The binder covered a mostly helical surface of an IS6 family transposase from Eubacteriales, made of aromatic and aliphatic side chains alongside polar groups and neighboring loops.

Target sequence: PFFKQKANKFKASLNLQSDDWHADETVVFINGERYYLWLAIDSETRFILAFHLTKSRSSDSAYILINEAKTCGEPTYFITDRLPSYNEAAATVLPNTEHLPVAPMSSDVNNNLIESFNKTFKAWYKAKKGFNSFEKANNLIYLFIFHYNFIRSHGSLNNCTPAEVAGFASDSFAKNSWFSAA

The starting design was a helical minibinder of 72 residues: SPLTRTELIRLFASRLVENVFSSGSDSPSSSEKRRRLREVLDEFLEEYGLDDDSDPELIETFREFVRAMVDF

Predicted structure:
């Protein structure tokens, strides 16, 4: 909570003014049991706003995800699949946002962004051969997303990181300040 | 108040990422990255007074983080 509180305060200072957020959930296995990795992503910058690892596809899980993502700003549009769990959570947490439940993945720009993250994550996840405990999975996914946001360069972002495109300063002082807030 | 296990894990994660950014090299080899990050681990353990006797599960988590960061 101490580190997360400081990180959330610094994420809020990013002041993301993006129009569109996507949320999606993907399956991961931990000791052979099915879990869902929930993700919220800013479509314009590819910045991963939040993640939540759980066995549930309930509205409580969607609520937790959206509350965490809201610490980074507030979108005009919130784009999800038609899983009913998003409906109540979006209406409660993002009352000024238009929730757009859409048909399963289409060939649009946002589809390509989600696909890119999933491709990168699943390549690492498969080479690792999954996870052997919930705690380790949660910790390693956190590390992966931190690296994805702040270190990994993306060709589609002109070799910038998601944090750089989102307006987070790229010099080491600003990056160290985000980590030091912990 | 003392740092929780989760807080220590996240502080170590940020310490690792910071050291990748503060490298003088644009593209260190996997061997050099591994060496640097193991040094970061040793320094972190000393800084926070941690060792295998006090919390072996936590130290194993840190070692796993070093391995993962080298692979990234």
């Amino acid at each position: 909570p101490f580190f997360k509180q400081k990180a959330n305060k610094f994420k809020a200072s990013l002041n993301l003014q993006s129009d569109d957020w996507h949320a999606d959930e993907t399956v991961v296995f931990i000791n052979g049991e099915r879990y869902y990795l929930w993700l919220a992503i800013d479509s314009e910058t590819r910045f991963i706003l939040a993640f939540h690892l759980t066995k549930s596809r309930s509205s409580d899980s969607a609520y937790i995800l959206i509350n965490e993502a809201k610490t980074c700003g507030e979108p005009t549009y919130f784009i999800t699949d038609r899983l009913p769990s998003y409906n109540e959570a979006a209406a409660t947490v993002l009352p000024n946002t238009e929730h757009l439940p859409v048909a399963p993945m289409s060939s649009d720009v946002n589809n390509n962004l989600i696909e890119s993250f999933n491709k990168t994550f699943k390549a690492w996840y498969k080479a690792k051969k999954g996870f052997n405990s919930f705690e380790k999975a949660n910790n390693l996914i956190y590390l992966f997303i931190f690296h994805y946001n702040f270190i990994r360069s993306h060709g589609s972002l002109n070799n910038c990181t998601p944090a750089e495109v989102a307006g987070f300063a790229s010099d080491s002082f600003a990056k160290n300040s985000w980590f030091s807030a912990a | 108040s003392p740092l929780t296990r989760t807080e220590l894990i996240r502080l170590f994660a940020s310490r690792l990422v910071e050291n990748v950014f503060s490298s003088g090299s644009d593209s260190p080899s996997s061997s050099e990255k591994r060496r640097r990050l193991r040094e970061v681990l040793d320094e972190f353990l000393e800084e926070y007074g941690l060792d295998d006797d006090s919390d072996p599960e936590l130290i194993e988590t840190f070692r796993e983080f070093v391995r993962a960061m080298v692979d990234f």

All structures and binding effects described here were calculated, and none was measured. Each mutant was built on and compared with the template, the best design up to that point.

## Mutant 1: F21W+F65W

Computed binding went down with F21W+F65W. Binder F21 had rested against target I151, K175 and F179, and binder F65 against target N139, L140 and L143. The mutant could not be placed reliably, perhaps because one or both tryptophans were too bulky.

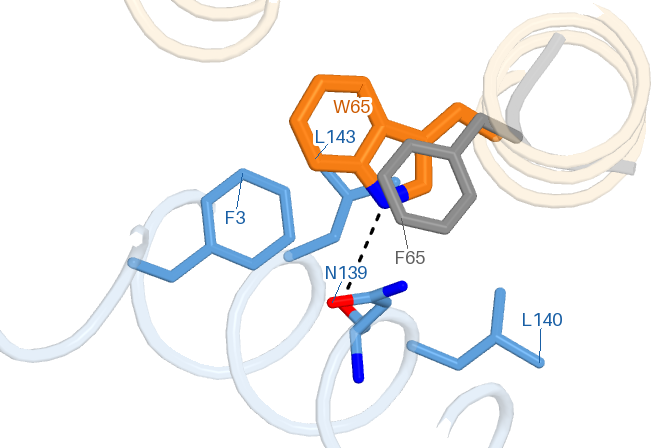
F65W is shown with the old side chain gray, the new one orange, and target N139, L140 and L143 blue. Here and below, any dashes link polar atoms that lie close in one sampled model; some don't hold up in repeat predictions, and the text doesn't count them.

## Mutant 2: L11Y+F72L

L11Y+F72L lowered predicted affinity. Binder L11 had only grazed target F3, whereas the binder's terminal F72 had met target W124, L143, F144 and H147. Losing a ring among these largely aromatic neighbors may have mattered, but the mutant's position was uncertain.

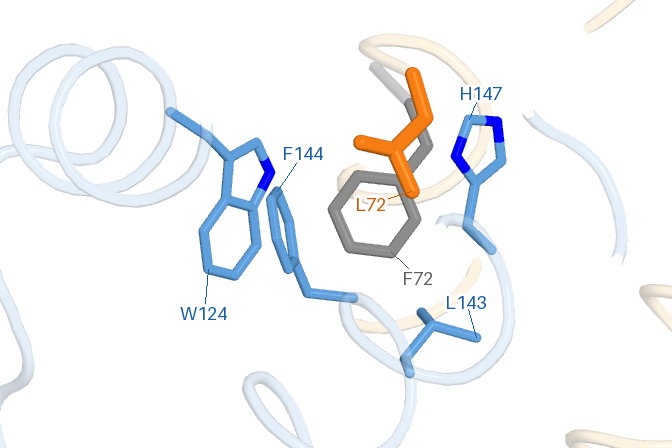
F72L is shown with target W124, L143, F144 and H147.

## Mutant 3: R10F+F72W

With R10F+F72W, predicted affinity was lower, and no dependable binding geometry emerged. Binder R10, in helix 1, had lain against target F3 and Y142. Phenylalanine removed its charge and flexibility while tryptophan enlarged the binder's last residue, and either could have been responsible.

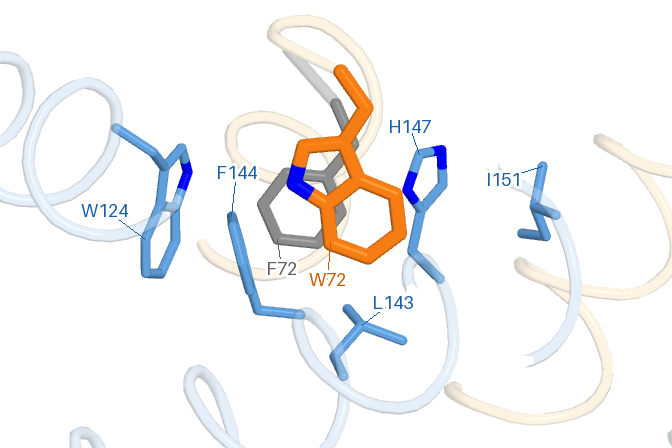
F72W appears beside target W124, F144 and H147.

## Mutant 4: E64V+F65L

E64V+F65L brought computed binding down. In binder helix 3, valine removed the charge that had paired E64 with target K128, and leucine replaced the ring beside target L140 and L143. Both were plausible costs, though the new contacts could not be established.

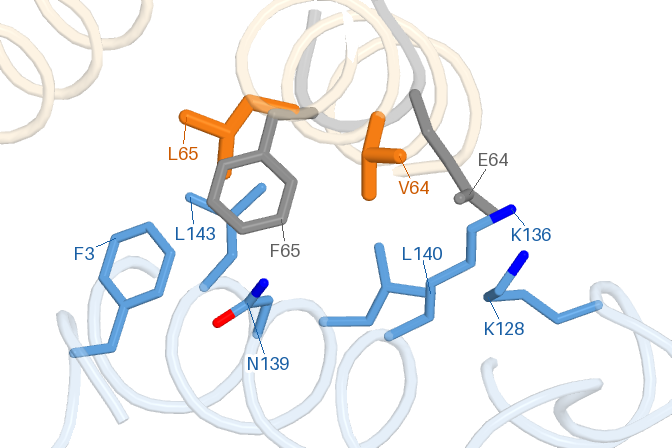
E64V+F65L is drawn with target K128, N139, L140 and L143.

## Mutant 5: F21Y+E60Q

Predicted affinity was about the same for F21Y+E60Q, so the template stayed. Binder Y21 only brushed target F150 and I151, giving up the closer packing of phenylalanine, which suggested that this packing contributed little. Binder Q60, like the glutamate before it, scarcely reached target K136.

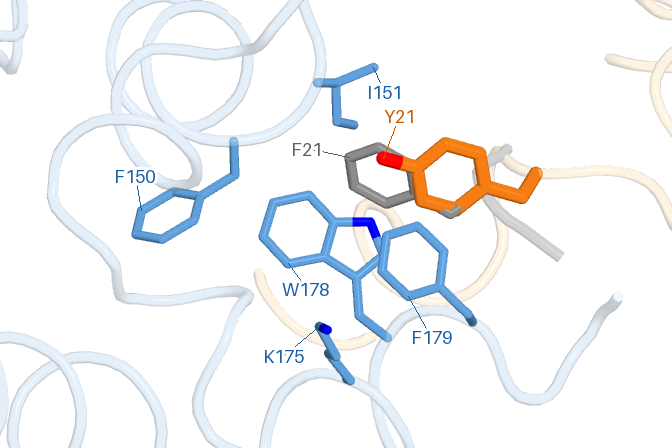
F21Y is shown with target F150, I151, K175 and F179.

## Mutant 6: R10F+F65W

Computed binding fell for R10F+F65W. These changes altered the binder side chains facing target Y142 and L143, respectively, and left the binder's placement unresolved. Neither had been tried alone, so their effects could not be separated.

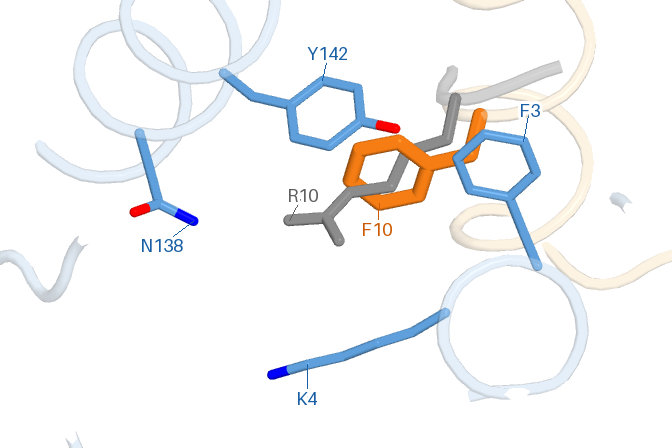
R10F, laid onto the template's pose, appears with target F3 and Y142.

## Mutant 7: E7I+R10I

Predicted affinity was far lower with E7I+R10I. Binder E7 had contacted target P1, and binder R10 target F3 and Y142. Isoleucine offered neither their reach nor their charge, but without a trustworthy model of the complex, the size of the loss remained unexplained.

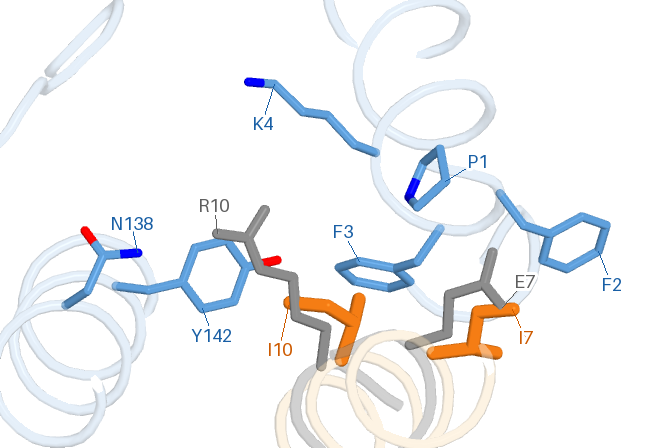
E7I+R10I is overlaid on the template's pose near target P1, F3 and Y142.

## Mutant 8: M69L+F72L

M69L+F72L sent computed binding down and yielded no clear pose. Binder M69 and F72 had both touched target L143, with the ring also reaching target W124, F144 and H147. Two branched leucines may have covered this patch less well.

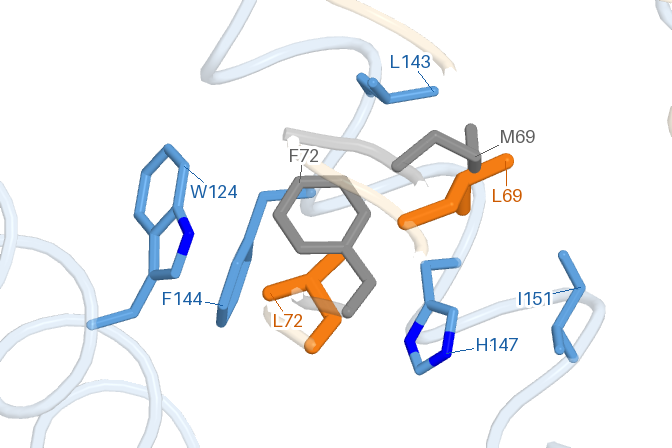
M69L+F72L is shown with target W124, L143, F144 and H147.

## Mutant 9: F21L+E60D

Computed binding went up sharply with F21L+E60D, which became the template. The binder shifted, and its L21 kept contact with target I151 while letting go of K175 and F179. Binder D60 formed a salt bridge with target K136, which glutamate had hardly touched. The shorter acid may have positioned its charge better, or the smaller leucine may have let the binder settle differently.

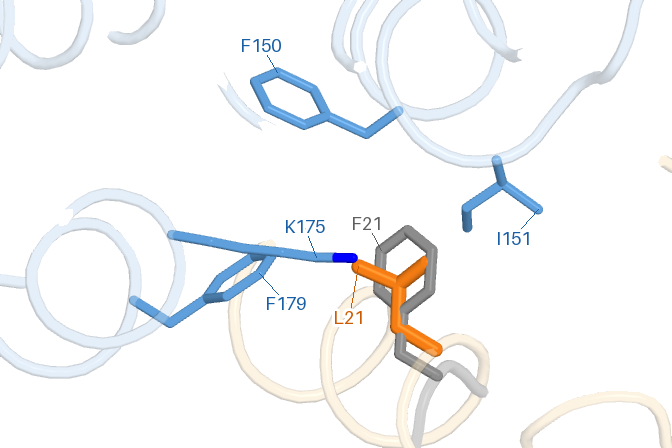
F21L appears with target F150, I151, K175 and F179.

## Mutant 10: I9T+E57D

I9T+E57D gave lower predicted affinity. Binder T9 kept target N139 as a neighbor and added Y142 and L143, while binder D57 lost a faint contact with target K136. The pose moved, making new contacts along helix 1 but separating binder L21, E64 and F65 from target I151, L140 and N139, respectively. Those losses, or a hydroxyl in nonpolar surroundings, may have outweighed the gains.

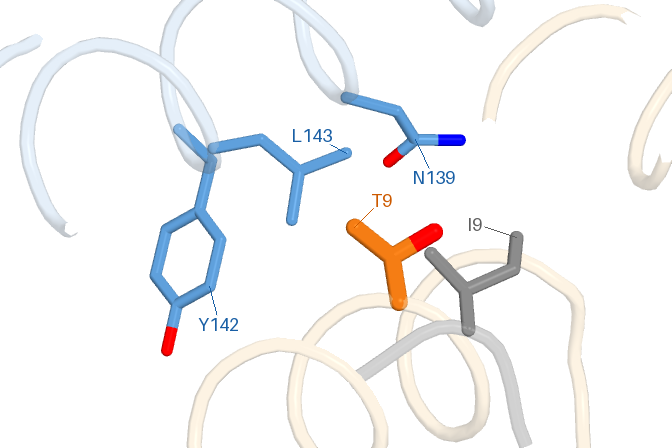
I9T is drawn with target N139, Y142 and L143.

## Mutant 11: E39A+A68M

Predicted affinity was higher for E39A+A68M, and both changes were carried forward. Binder position 39, in helix 2, had no lasting target contact before or after. Binder A68 had merely skimmed the surface, whereas M68 lay against target W124, L143, F144 and H147. Covering this patch with a long, flexible side chain probably helped, although that change was not tested alone.

The pose also adjusted. Binder T6 gained a hydrogen bond to target N139, and binder I9 reached target Y142 and L143. Meanwhile, binder V17 and V20 left target I151, and binder F65 left target N139.

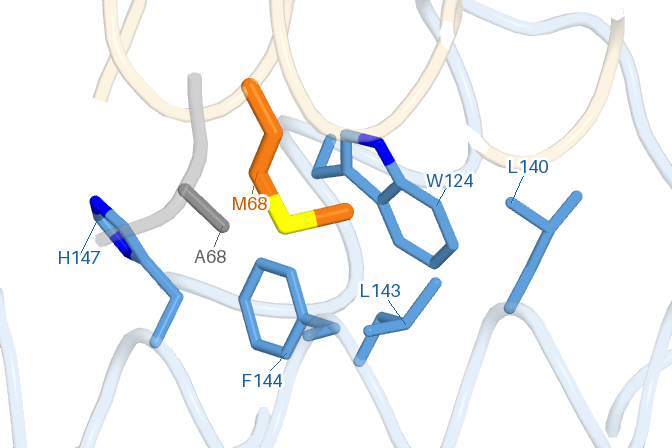
A68M is shown with target W124, L143, F144 and H147, with the old binder laid onto the new pose.

## Mutant 12: I9V+F72S

With I9V+F72S, computed binding went down. Binder V9 retained isoleucine's partners, target N139, Y142 and L143. Binder F72 had by now lain against target A123 and W124, but serine only grazed target T120. Lost nonpolar coverage was a plausible cause, though the binder also moved, trading contacts with target F146 and F150 for others.

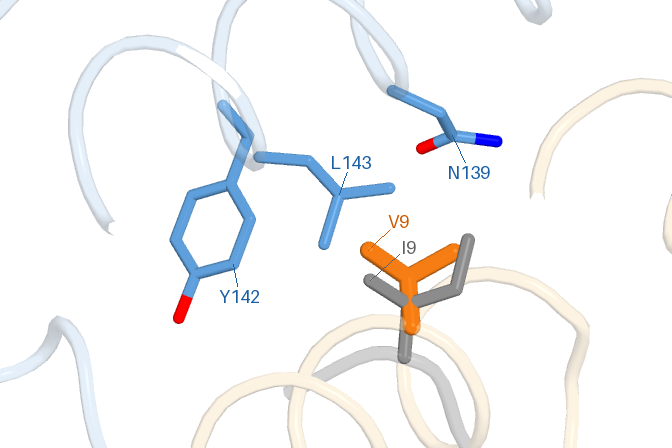
I9V appears beside target N139, Y142 and L143.

## Mutant 13: I9V+R10K

I9V+R10K lowered predicted affinity. Binder V9 again kept the same neighbors. Binder K10 stayed against target Y142 but lacked arginine's hydrogen bond to the backbone of target S177. As the pose shifted, the hydrogen bond from binder T6 to target N139 also disappeared. New contacts, including one from binder K33 to target S153, apparently did not compensate.

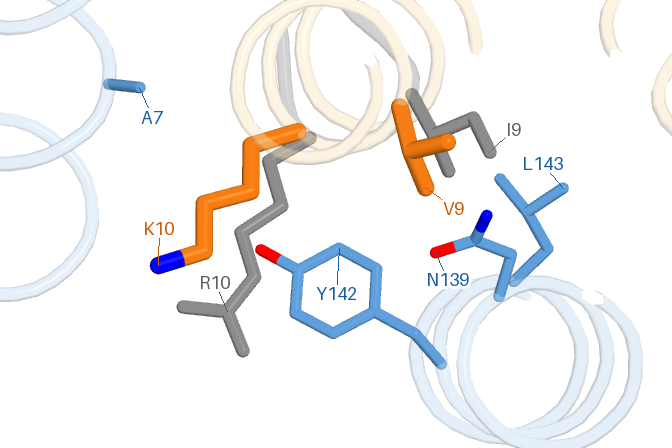
I9V+R10K is shown with target N139, Y142 and L143, with the old binder superimposed on the new pose.

## Mutant 14: R10K+S14R

Computed binding dropped with R10K+S14R. Binder R14 touched target F179 as serine had, while binder K10 again lacked the bond to target S177, and a shift drew binder L21 away from target F150. Both lysine mutants suggested that arginine's hydrogen bonding mattered beyond its charge, although neither isolated it.

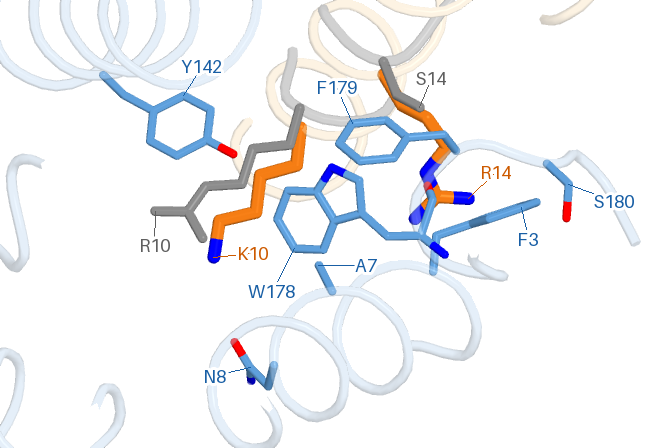
R10K+S14R is drawn with target Y142, W178 and F179, with the old binder laid onto the new pose.

## Mutant 15: E7V+F72I

E7V+F72I left predicted affinity essentially unchanged, and the template was kept. Binder V7 made fuller contact with target A181 than glutamate had. In a shifted pose, binder I72 met target F144 and H147 in place of A123 and W124, so one nonpolar contact may have substituted for another.

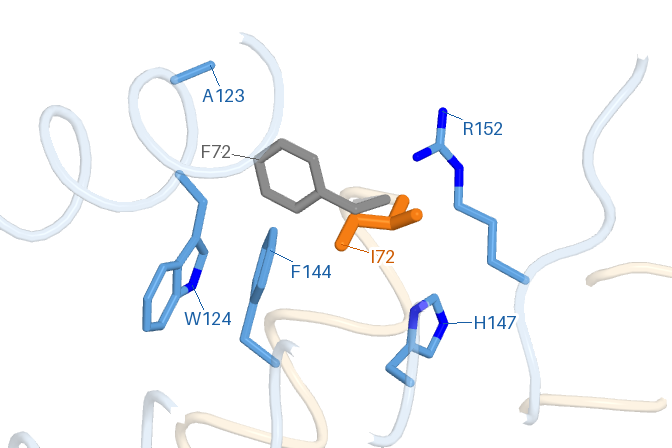
F72I appears with target A123, W124, F144 and H147.

## Mutant 16: L21Y+F65L

Computed binding went far down for L21Y+F65L. Binder L21 had rested on target F150, and binder F65 had spanned target L143, F146 and I151. The mutant had no reliable placement. A larger, more polar residue at the first site, a missing ring at the second, or both may have spoiled the fit.

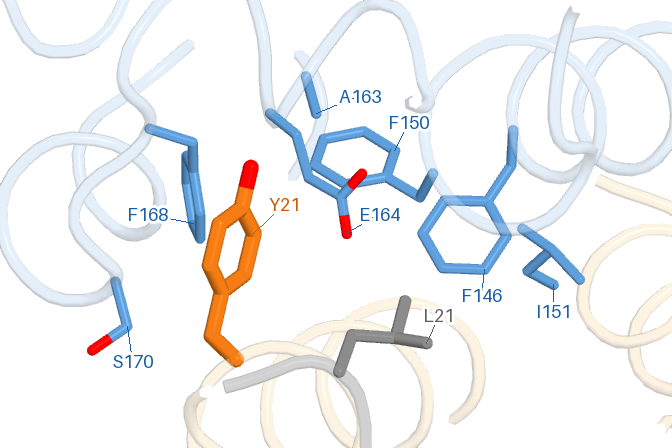
L21Y, overlaid on the template's pose, is shown with target F146, F150 and I151.

## What the predictions favored

The best design was mutant 11, which carried F21L+E39A+E60D+A68M and had far higher predicted affinity than the start.

Final sequence: SPLTRTELIRLFASRLVENVLSSGSDSPSSSEKRRRLRAVLDEFLEEYGLDDDSDPELIDTFREFVRMMVDF

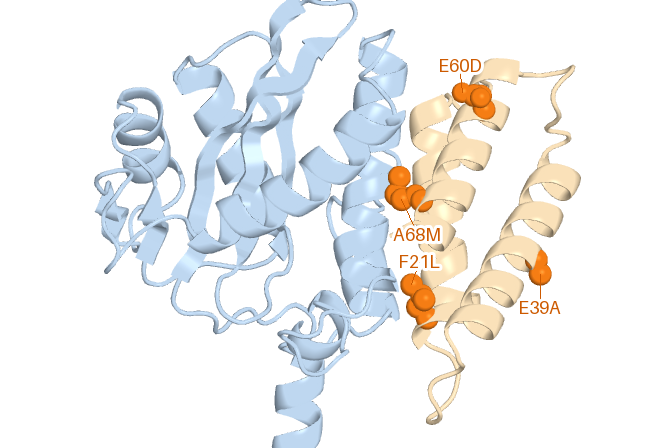
The final complex is shown with the target pale blue, the binder pale orange, and side chains that differ from the start as orange spheres.

The predictions favored nonpolar coverage by binder helices 1 and 3. In helix 3, this meant a flexible M68 against target W124, L143, F144 and H147, and an aromatic F65 across target L143, F146 and I151. In helix 1, aliphatic I9, A13, V17 and L21 together covered target Y142, F146, F150 and F179. Binder position 72 accommodated phenylalanine or, in one paired change, isoleucine.

The favored polar contacts were salt bridges from binder acids D60 and E64 to the target's K128 and K136 patch, and from binder R5 to target E135. Binder T6 and R10 supplied hydrogen bonds to target N139 and the S177 backbone, respectively.

With the caution that all changes came in pairs, the predictions argued against replacing binder R10 or F65, shortening I9, removing the charge of E64, or putting leucine, tryptophan or serine at position 72.